# Side-chain changes in a nanobody against a DUF3168 protein

The target was a DUF3168 domain-containing protein from Nocardiaceae.

Target sequence: MSEPLDFPDAELVTMALLDDLGWTCTALPDPAEWAKLGTIIAINRVGGGCDDGITDRALMSVVVVDATRPKAWATAAKVRCRILGAARSLAGGFLIDNTREEVGNTQEPDLAGDNRFVESSYWISFRAQ

Starting nanobody, numbered sequentially rather than by an antibody scheme: EVQLVESGGGVVQPGGSLRLSCAASGFIIRFANMYWYRQAAGIERELIASIDVYGNTDYVDSVKGRFTISRDNSENTMYLQMNSLRAEDTGLYYCAAILAIRGEETLYWGQGTLVTVSS

Predicted starting complex, target first:
Amino acid sequence: MSEPLDFPDAELVTMALLDDLGWTCTALPDPAEWAKLGTIIAINRVGGGCDDGITDRALMSVVVVDATRPKAWATAAKVRCRILGAARSLAGGFLIDNTREEVGNTQEPDLAGDNRFVESSYWISFRAQ
Amino acid sequence: EVQLVESGGGVVQPGGSLRLSCAASGFIIRFANMYWYRQAAGIERELIASIDVYGNTDYVDSVKGRFTISRDNSENTMYLQMNSLRAEDTGLYYCAAILAIRGEETLYWGQGTLVTVSS
């Protein structure tokens, strides 16, 4: 046992949690590719930290893109349920400590007039493991 | 295909200004964390500025207050405004993105643009 425990990569764990709901990534591909990919879930860590040395609390941005506005909202609702239900569960081989919604599902108003995406954010926390 | 292309480098006197551009293709910069690095001769590349998907920016202390990272989402282009340039700012400037797809990370760089600060 030569390596100390460390905090999981919050982006990779969150991608694993959501991977069966869509094509997960940390950057949206060009819109020309979206129809080919179907449901897209873009995930980025945008804040948080481990101020007590014990728990890493990550602020995660989530963007859902789908073929139509109703499908994007439907997928975003499934993502919300999956994340909020993930406390004390495993994803990607790592234990999620807790989850909390920061910003509920909403639409980005200024992306080229495209209304097929839904944005949200969540706090997702981990202990070293 | 993901590509990053830097431009705007050149020769400038101390105290001068330059604006670097990073044109991205193959992904939408609005929905990616983006970075500027620089490399002076004989030194490892260093991260100098970042911008996240919410527009939050961060800078290394040596450039804070002098450099401003920004992006134009309609042009899919990131910028680095460099003011009050000093000789120690001389180097090759790279834009970068670390993108993960289904848990696999790939680091993308441009070819770099040269900035020379000399009298």

All structures and binding effects described here were predicted by computation, and none was measured in an experiment.

1. The first variant changed the nanobody's Tyr54 to Arg in CDR2 and Leu99 to Pro in CDR3. In the starting template, Tyr54 lay against the target's Val46 and Ser61, and Leu99 against its Ala27. The pair was predicted to impair binding. No reliable bound structure emerged, so the cause is uncertain: losing the aromatic ring, constraining the loop with proline, or both may have mattered.

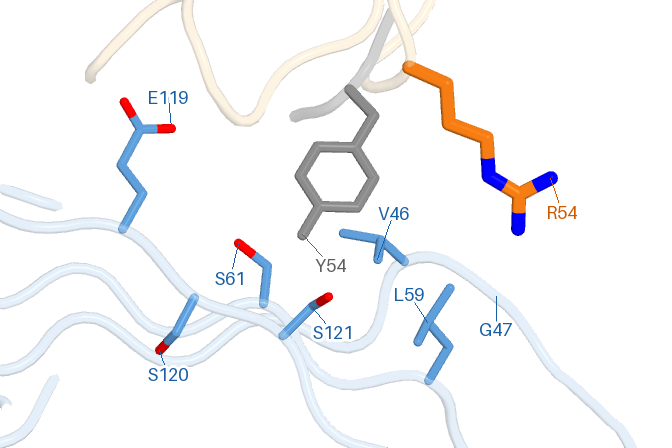
Tyr54 to Arg near target Val46 and Ser61, with the old side chain in gray, the new one in orange and target residues in blue. Throughout, dashed lines are the polar contacts of just the one model drawn; the text follows the consensus of the predictions, so the two can differ.

2. In CDR3, Ala100 was changed to Tyr. The alanine touched target Met15 and Thr26, and its backbone hydrogen-bonded to Thr26. This variant was a poorer predicted binder. Its position on the target was uncertain, but a large ring in place of a methyl group may be hard to accommodate without disturbing the surrounding loop.

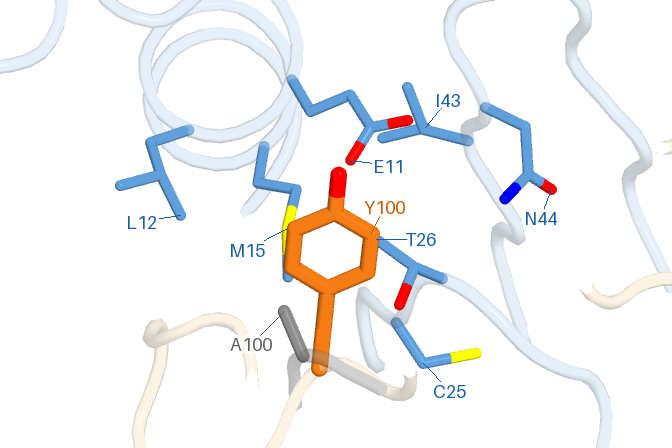
Ala100 to Tyr, overlaid on the template's pose, near target Leu12, Met15 and Thr26.

3. Ala100 to Leu put a branched aliphatic side chain at the same site beside target Met15 and Thr26. The result was a predicted loss, with no dependable picture of the new contacts. Leucine is chemically a reasonable partner for methionine, which suggests that size or shape counted for more here than hydrophobicity.

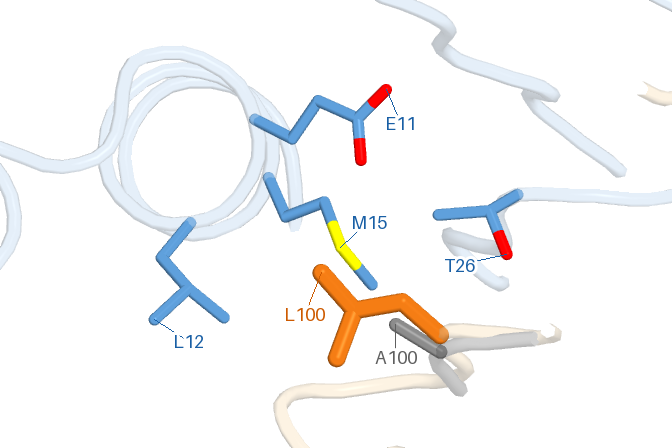
Ala100 to Leu beside target Glu11, Leu12, Met15 and Thr26.

4. Arg30 to Gly in CDR1 was combined with Asp52 to Glu in CDR2. Arg30 formed salt bridges with target Glu108 and Glu119, while Asp52 rested on target Val46. Together the mutations were predicted to weaken binding, and the complex could not be modelled with confidence. Glycine cannot form those salt bridges, and glutamate keeps a charge beside a nonpolar residue, but the two effects were not separated.

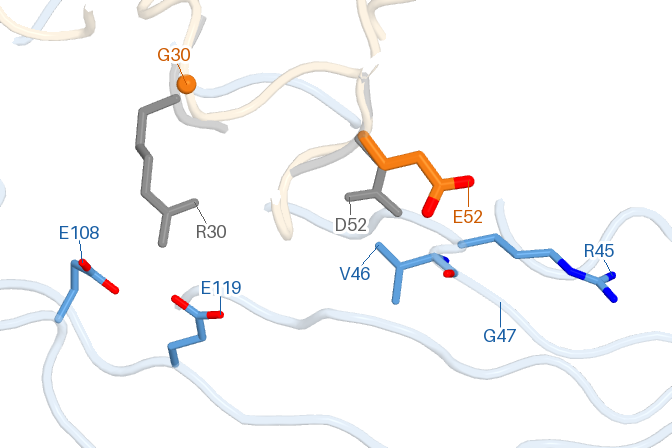
Arg30 to Gly and Asp52 to Glu, overlaid on the template's pose, with target Val46, Glu108 and Glu119.

5. Phe31 to Ile altered a CDR1 residue nestled among the target's Leu28, Val63, Leu111 and Phe117. The modelled interface deteriorated, and the isoleucine could not be placed reliably. Although both residues are hydrophobic, the shorter, branched isoleucine probably could not span this patch as the flat ring did.

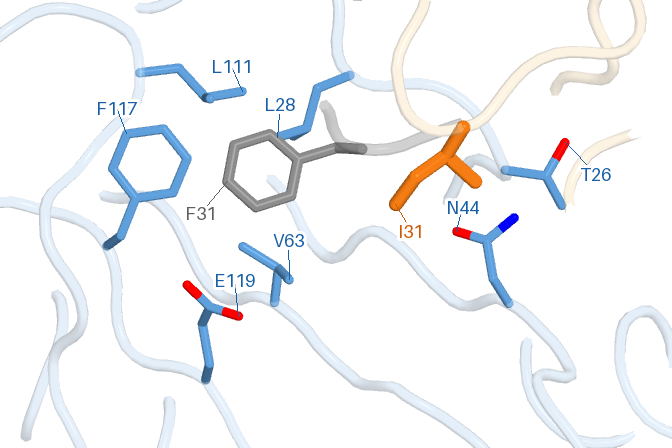
Phe31 to Ile among target Leu28, Val63, Leu111 and Phe117.

6. The next variant carried Ile28 to Tyr in CDR1 and Ala100 to Met in CDR3. Ile28 made a backbone hydrogen bond with target Leu28 and contacted that residue along with Pro29, Pro31 and Trp34; Ala100 sat against target Met15 and Thr26. The combination was predicted to impair binding and gave no trustworthy bound arrangement. Both mutations added bulk at existing contacts, so crowding at either site is plausible.

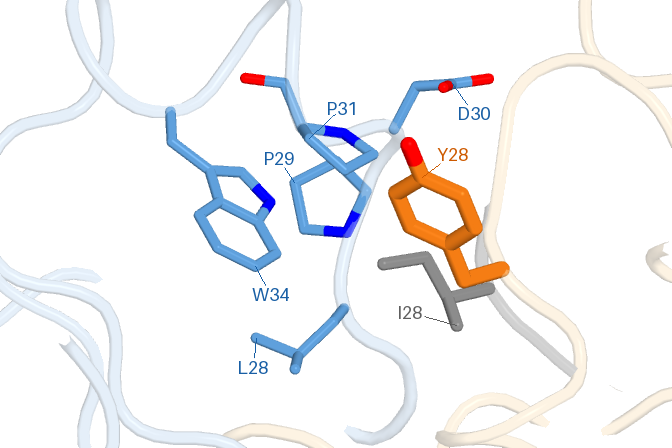
Ile28 to Tyr, overlaid on the template's pose, near target Leu28, Pro29, Pro31 and Trp34.

7. Ile101 to Phe changed a CDR3 residue that leaned on target Trp23. This was a predicted gain, and the variant became the template. Phe101 kept the tryptophan contact and also reached target Cys25. Its broad aromatic face probably covered this stretch of strand better than isoleucine had.

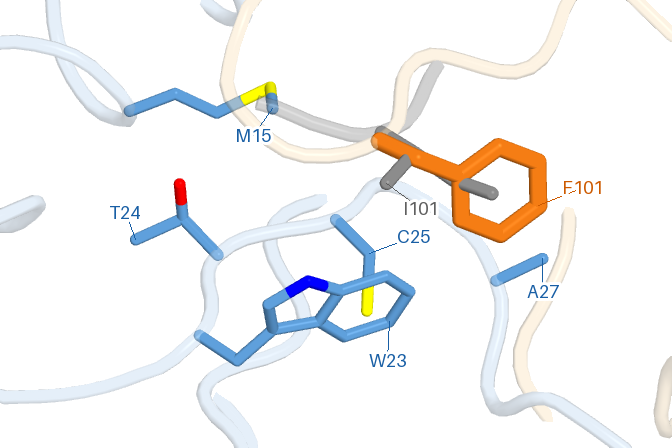
Ile101 to Phe beside target Trp23, Cys25 and Ala27.

8. Phe101 to Ser replaced the ring lying on target Trp23 and Cys25 with a small polar group. The variant was a poorer predicted binder, so Phe101 stayed. Serine still touched both target residues, meaning that the identity of the partners did not explain the difference. The amount of nonpolar surface buried against them may have mattered more.

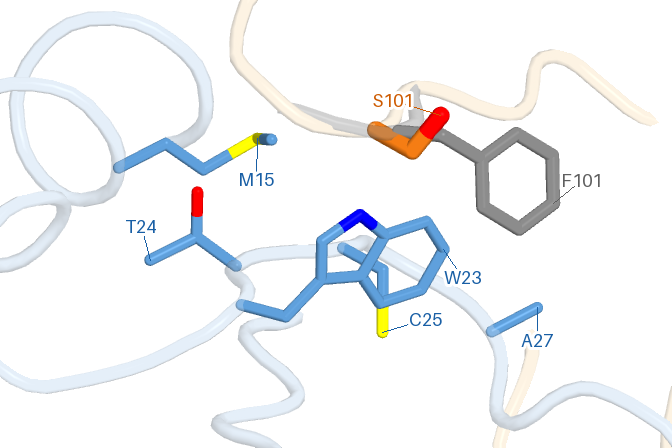
Phe101 to Ser beside target Trp23 and Cys25.

9. In CDR2, Asp52, which rested against target Val46, was changed to Leu. The modelled interface improved, and Leu52 was carried forward alongside Phe101. Leucine contacted the same valine, and the nanobody's Asn56 gained a hydrogen bond to that valine's backbone. A hydrocarbon side chain likely avoided the cost of stripping water from a carboxylate, and it may have let the loop settle more snugly.

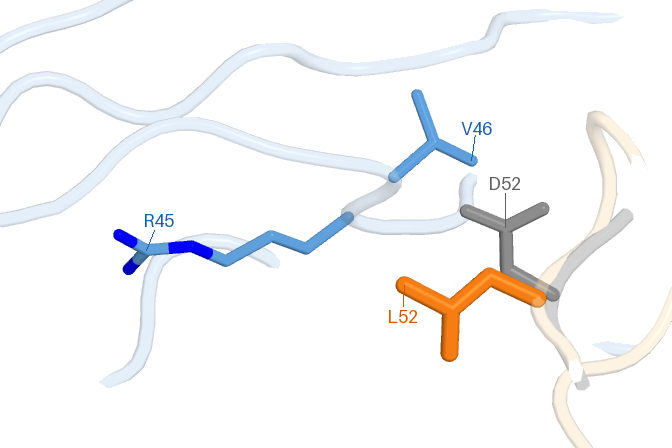
Asp52 to Leu next to target Arg45 and Val46.

10. Asn33 to Ser shortened a CDR1 side chain that hydrogen-bonded to the backbone of target Arg45. The mutation was predicted to weaken binding. Ser33 only grazed target Asn44, and the bond to Arg45 was gone. Serine can form hydrogen bonds, but here it apparently lacked the reach.

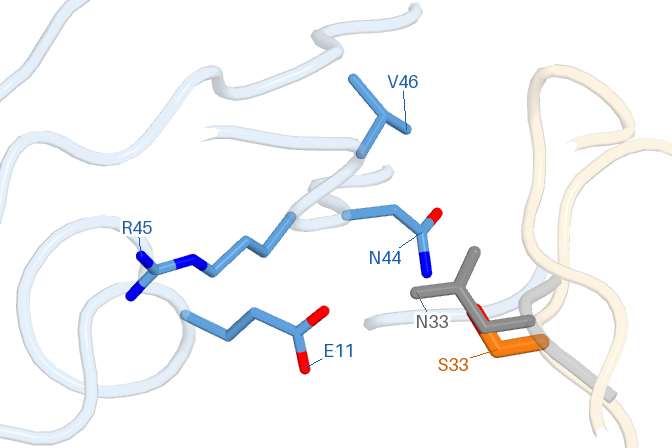
Asn33 to Ser near target Asn44 and Arg45.

11. Two CDR1 mutations came together, Phe27 to Leu and Asn33 to Trp. Phe27 lay over target Ala27, and Asn33 bonded to the backbone of target Arg45. The predicted loss was large, and no bound structure could be assigned with confidence. Tryptophan may have been too bulky for the asparagine's site, and leucine may have covered the target loop less well; this variant could not apportion the blame.

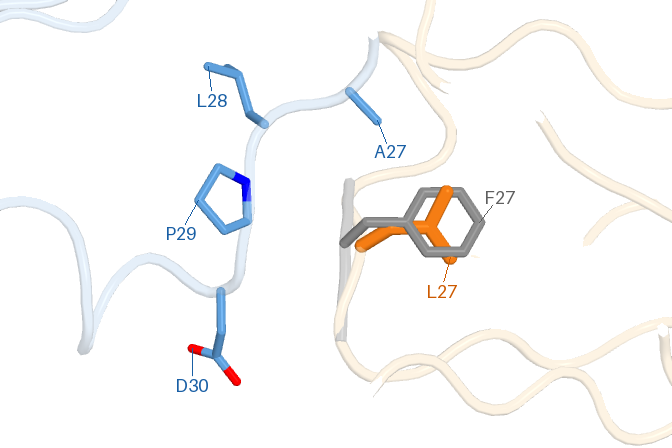
Phe27 to Leu, overlaid on the template's pose, near target Ala27, Leu28 and Pro29.

12. Asn33 to Gln kept the amide that bonded to the backbone of target Arg45 but set it one methylene farther out. This variant was a far poorer predicted binder. Its contacts were unresolved, although comparison with serine suggests that the site depended on placing the amide at just the distance asparagine provided. Even a chemically conservative mutation can be geometrically disruptive.

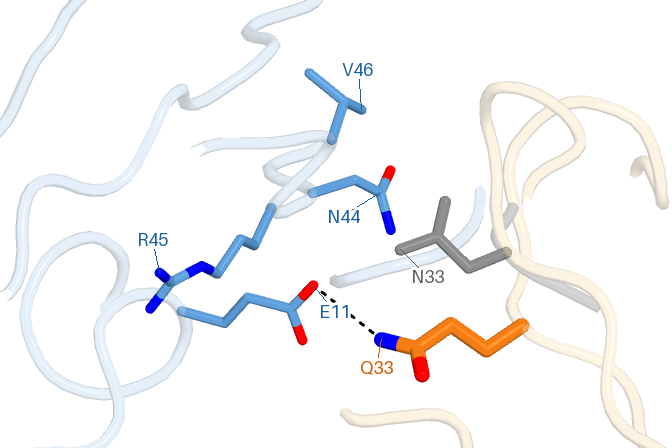
Asn33 to Gln near target Asn44, Arg45 and Val46.

13. Phe27 to His exchanged the CDR1 ring covering target Ala27 for a smaller, more polar one. The modelled interface deteriorated sharply, leaving no credible placement of the nanobody. The contact with alanine hardly explains so large an effect. Phe27 may also have helped to hold CDR1 in shape.

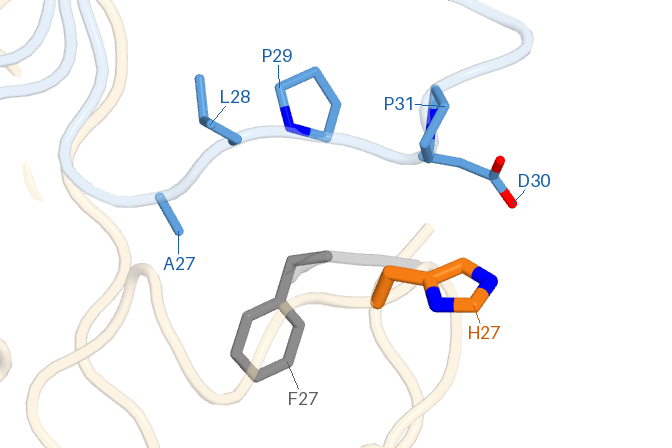
Phe27 to His, overlaid on the template's pose, along the target loop from Ala27 to Pro31.

14. Asn33 to Arg substituted a long, positively charged side chain for the amide bonded to the backbone of target Arg45. It was predicted to impair binding severely, and the new contacts could not be established. As with the other replacements here, loss of a closely fitted hydrogen bond is a likely cause. Placing a positive charge near target Arg45 may have added to the cost.

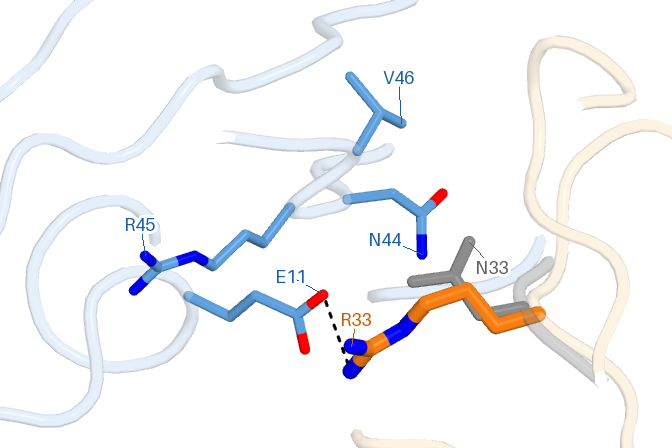
Asn33 to Arg near target Glu11, Asn44 and Arg45.

15. Ala100 to Tyr was tried again, now in the template containing Leu52 and Phe101. Here the alanine touched target Met15 and hydrogen-bonded through its backbone to target Thr26. The outcome was a predicted loss. Tyr100 preserved those bonds and contacted target Leu12, Met15 and Thr26, but the nanobody's Arg102 lost its salt bridge and hydrogen bond to target Asp19. An unfavorable approach of nanobody Glu105 to target Asp9 also disappeared. The ring seems to have shifted CDR3, costing more at Arg102 than it recovered elsewhere.

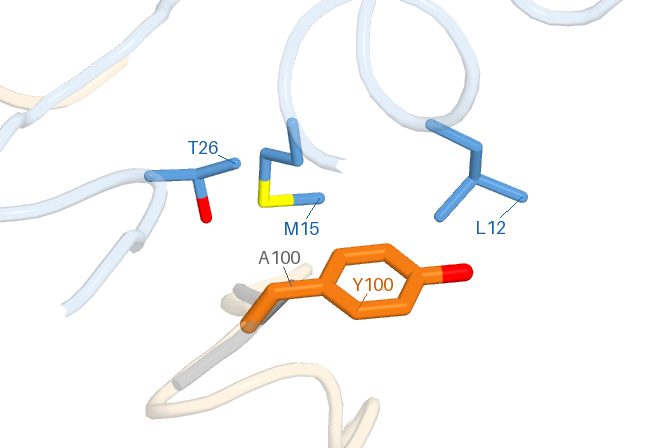
Ala100 to Tyr beside target Leu12, Met15 and Thr26.

16. Tyr54 to Phe in CDR2 was paired with Glu105 to Pro in CDR3. Tyr54 contacted target Val46 and Ser61, while Glu105 sat close to the like charges of target Asp9 and Glu11. The pair was predicted to strengthen binding, and both mutations entered the template. Phe54 kept the earlier contacts and added target Ser121, and Pro105 lay against target Leu12. Removing the hydroxyl may have let the ring seat better, while proline plausibly replaced repulsion with a nonpolar contact. Neither mutation was tested alone, so the credit belongs to the pair.

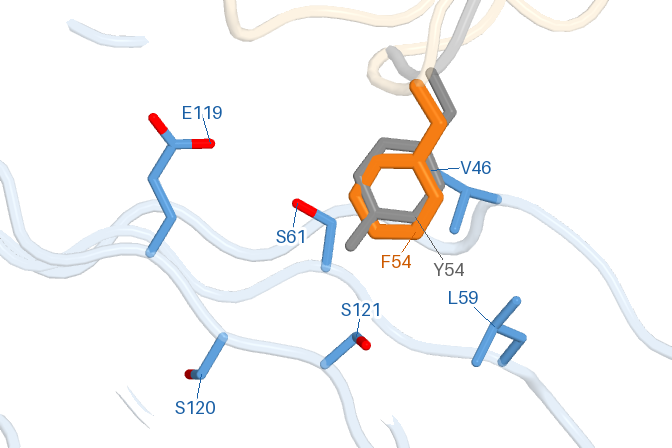
Tyr54 to Phe near target Val46, Ser61 and Ser121.

17. Phe101 to Arg and Pro105 to Gln made CDR3 more polar. In this template, Phe101 touched target Trp23 and Ala27, and Pro105 touched target Leu12. The variant was a poorer predicted binder and was not kept. Arg101 lay along target Trp23 and Cys25, while Gln105 only brushed target Asp9 and Leu12. Elsewhere, nanobody Ala32 gained contact with target Ala27, but nanobody Arg102 lost its hydrogen bond to the backbone of target Asp19. Poorer nonpolar packing at either mutated position, or that lost bond, could account for the result.

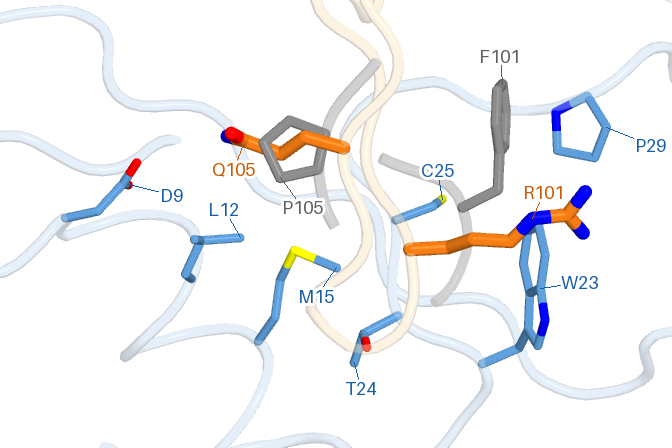
Phe101 to Arg and Pro105 to Gln, with target Asp9, Leu12, Trp23 and Cys25.

The best design overall was variant 16, which combined Asp52 to Leu, Tyr54 to Phe, Ile101 to Phe and Glu105 to Pro. It was a far better predicted binder than the starting nanobody, and its interface was modelled with confidence.

Final sequence: EVQLVESGGGVVQPGGSLRLSCAASGFIIRFANMYWYRQAAGIERELIASILVFGNTDYVDSVKGRFTISRDNSENTMYLQMNSLRAEDTGLYYCAAILAFRGEPTLYWGQGTLVTVSS

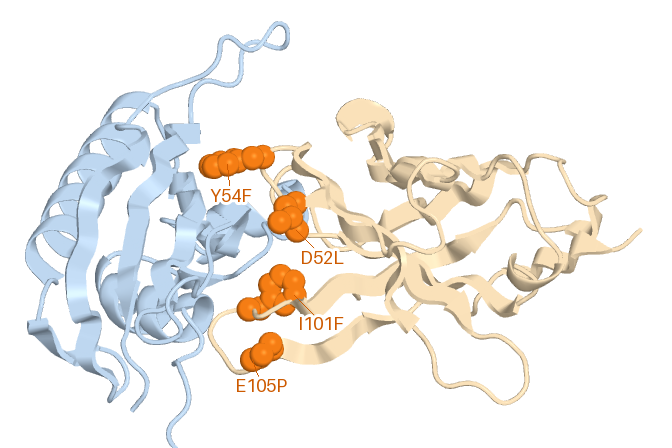
The final complex, with the target in pale blue, the nanobody in pale orange and the side chains that differ from the start as orange spheres.

Against this target, the predictions favor nonpolar packing arranged around hydrogen bonds to the target's backbone. In CDR1, they favor Phe27 over target Ala27 and the ring of Phe31 against target Leu28, Val63 and Phe117. Position 33 appears to need asparagine to meet the backbone of target Arg45. Ile28, against target Leu28, Pro31 and Trp34, and Arg30, paired with target Glu119, also seem worth keeping, although each was changed only alongside another residue.

In CDR2, the predictions favor hydrophobic side chains around target Val46, with leucine at 52 and an aromatic ring at 54. In CDR3, they favor a small alanine at 100 whose backbone bonds to target Thr26, phenylalanine at 101 against target Trp23, and an undisturbed Arg102 reaching target Asp19. An uncharged proline at 105, beside target Leu12, was favored together with Phe54.

The changes to avoid, on these predictions, are added bulk at 100, polar replacements at 27 or 101, loss of the ring at 31, and a shorter or longer side chain at 33. Acidic residues beside target Val46, or near its Asp9 and Glu11, also look unfavorable.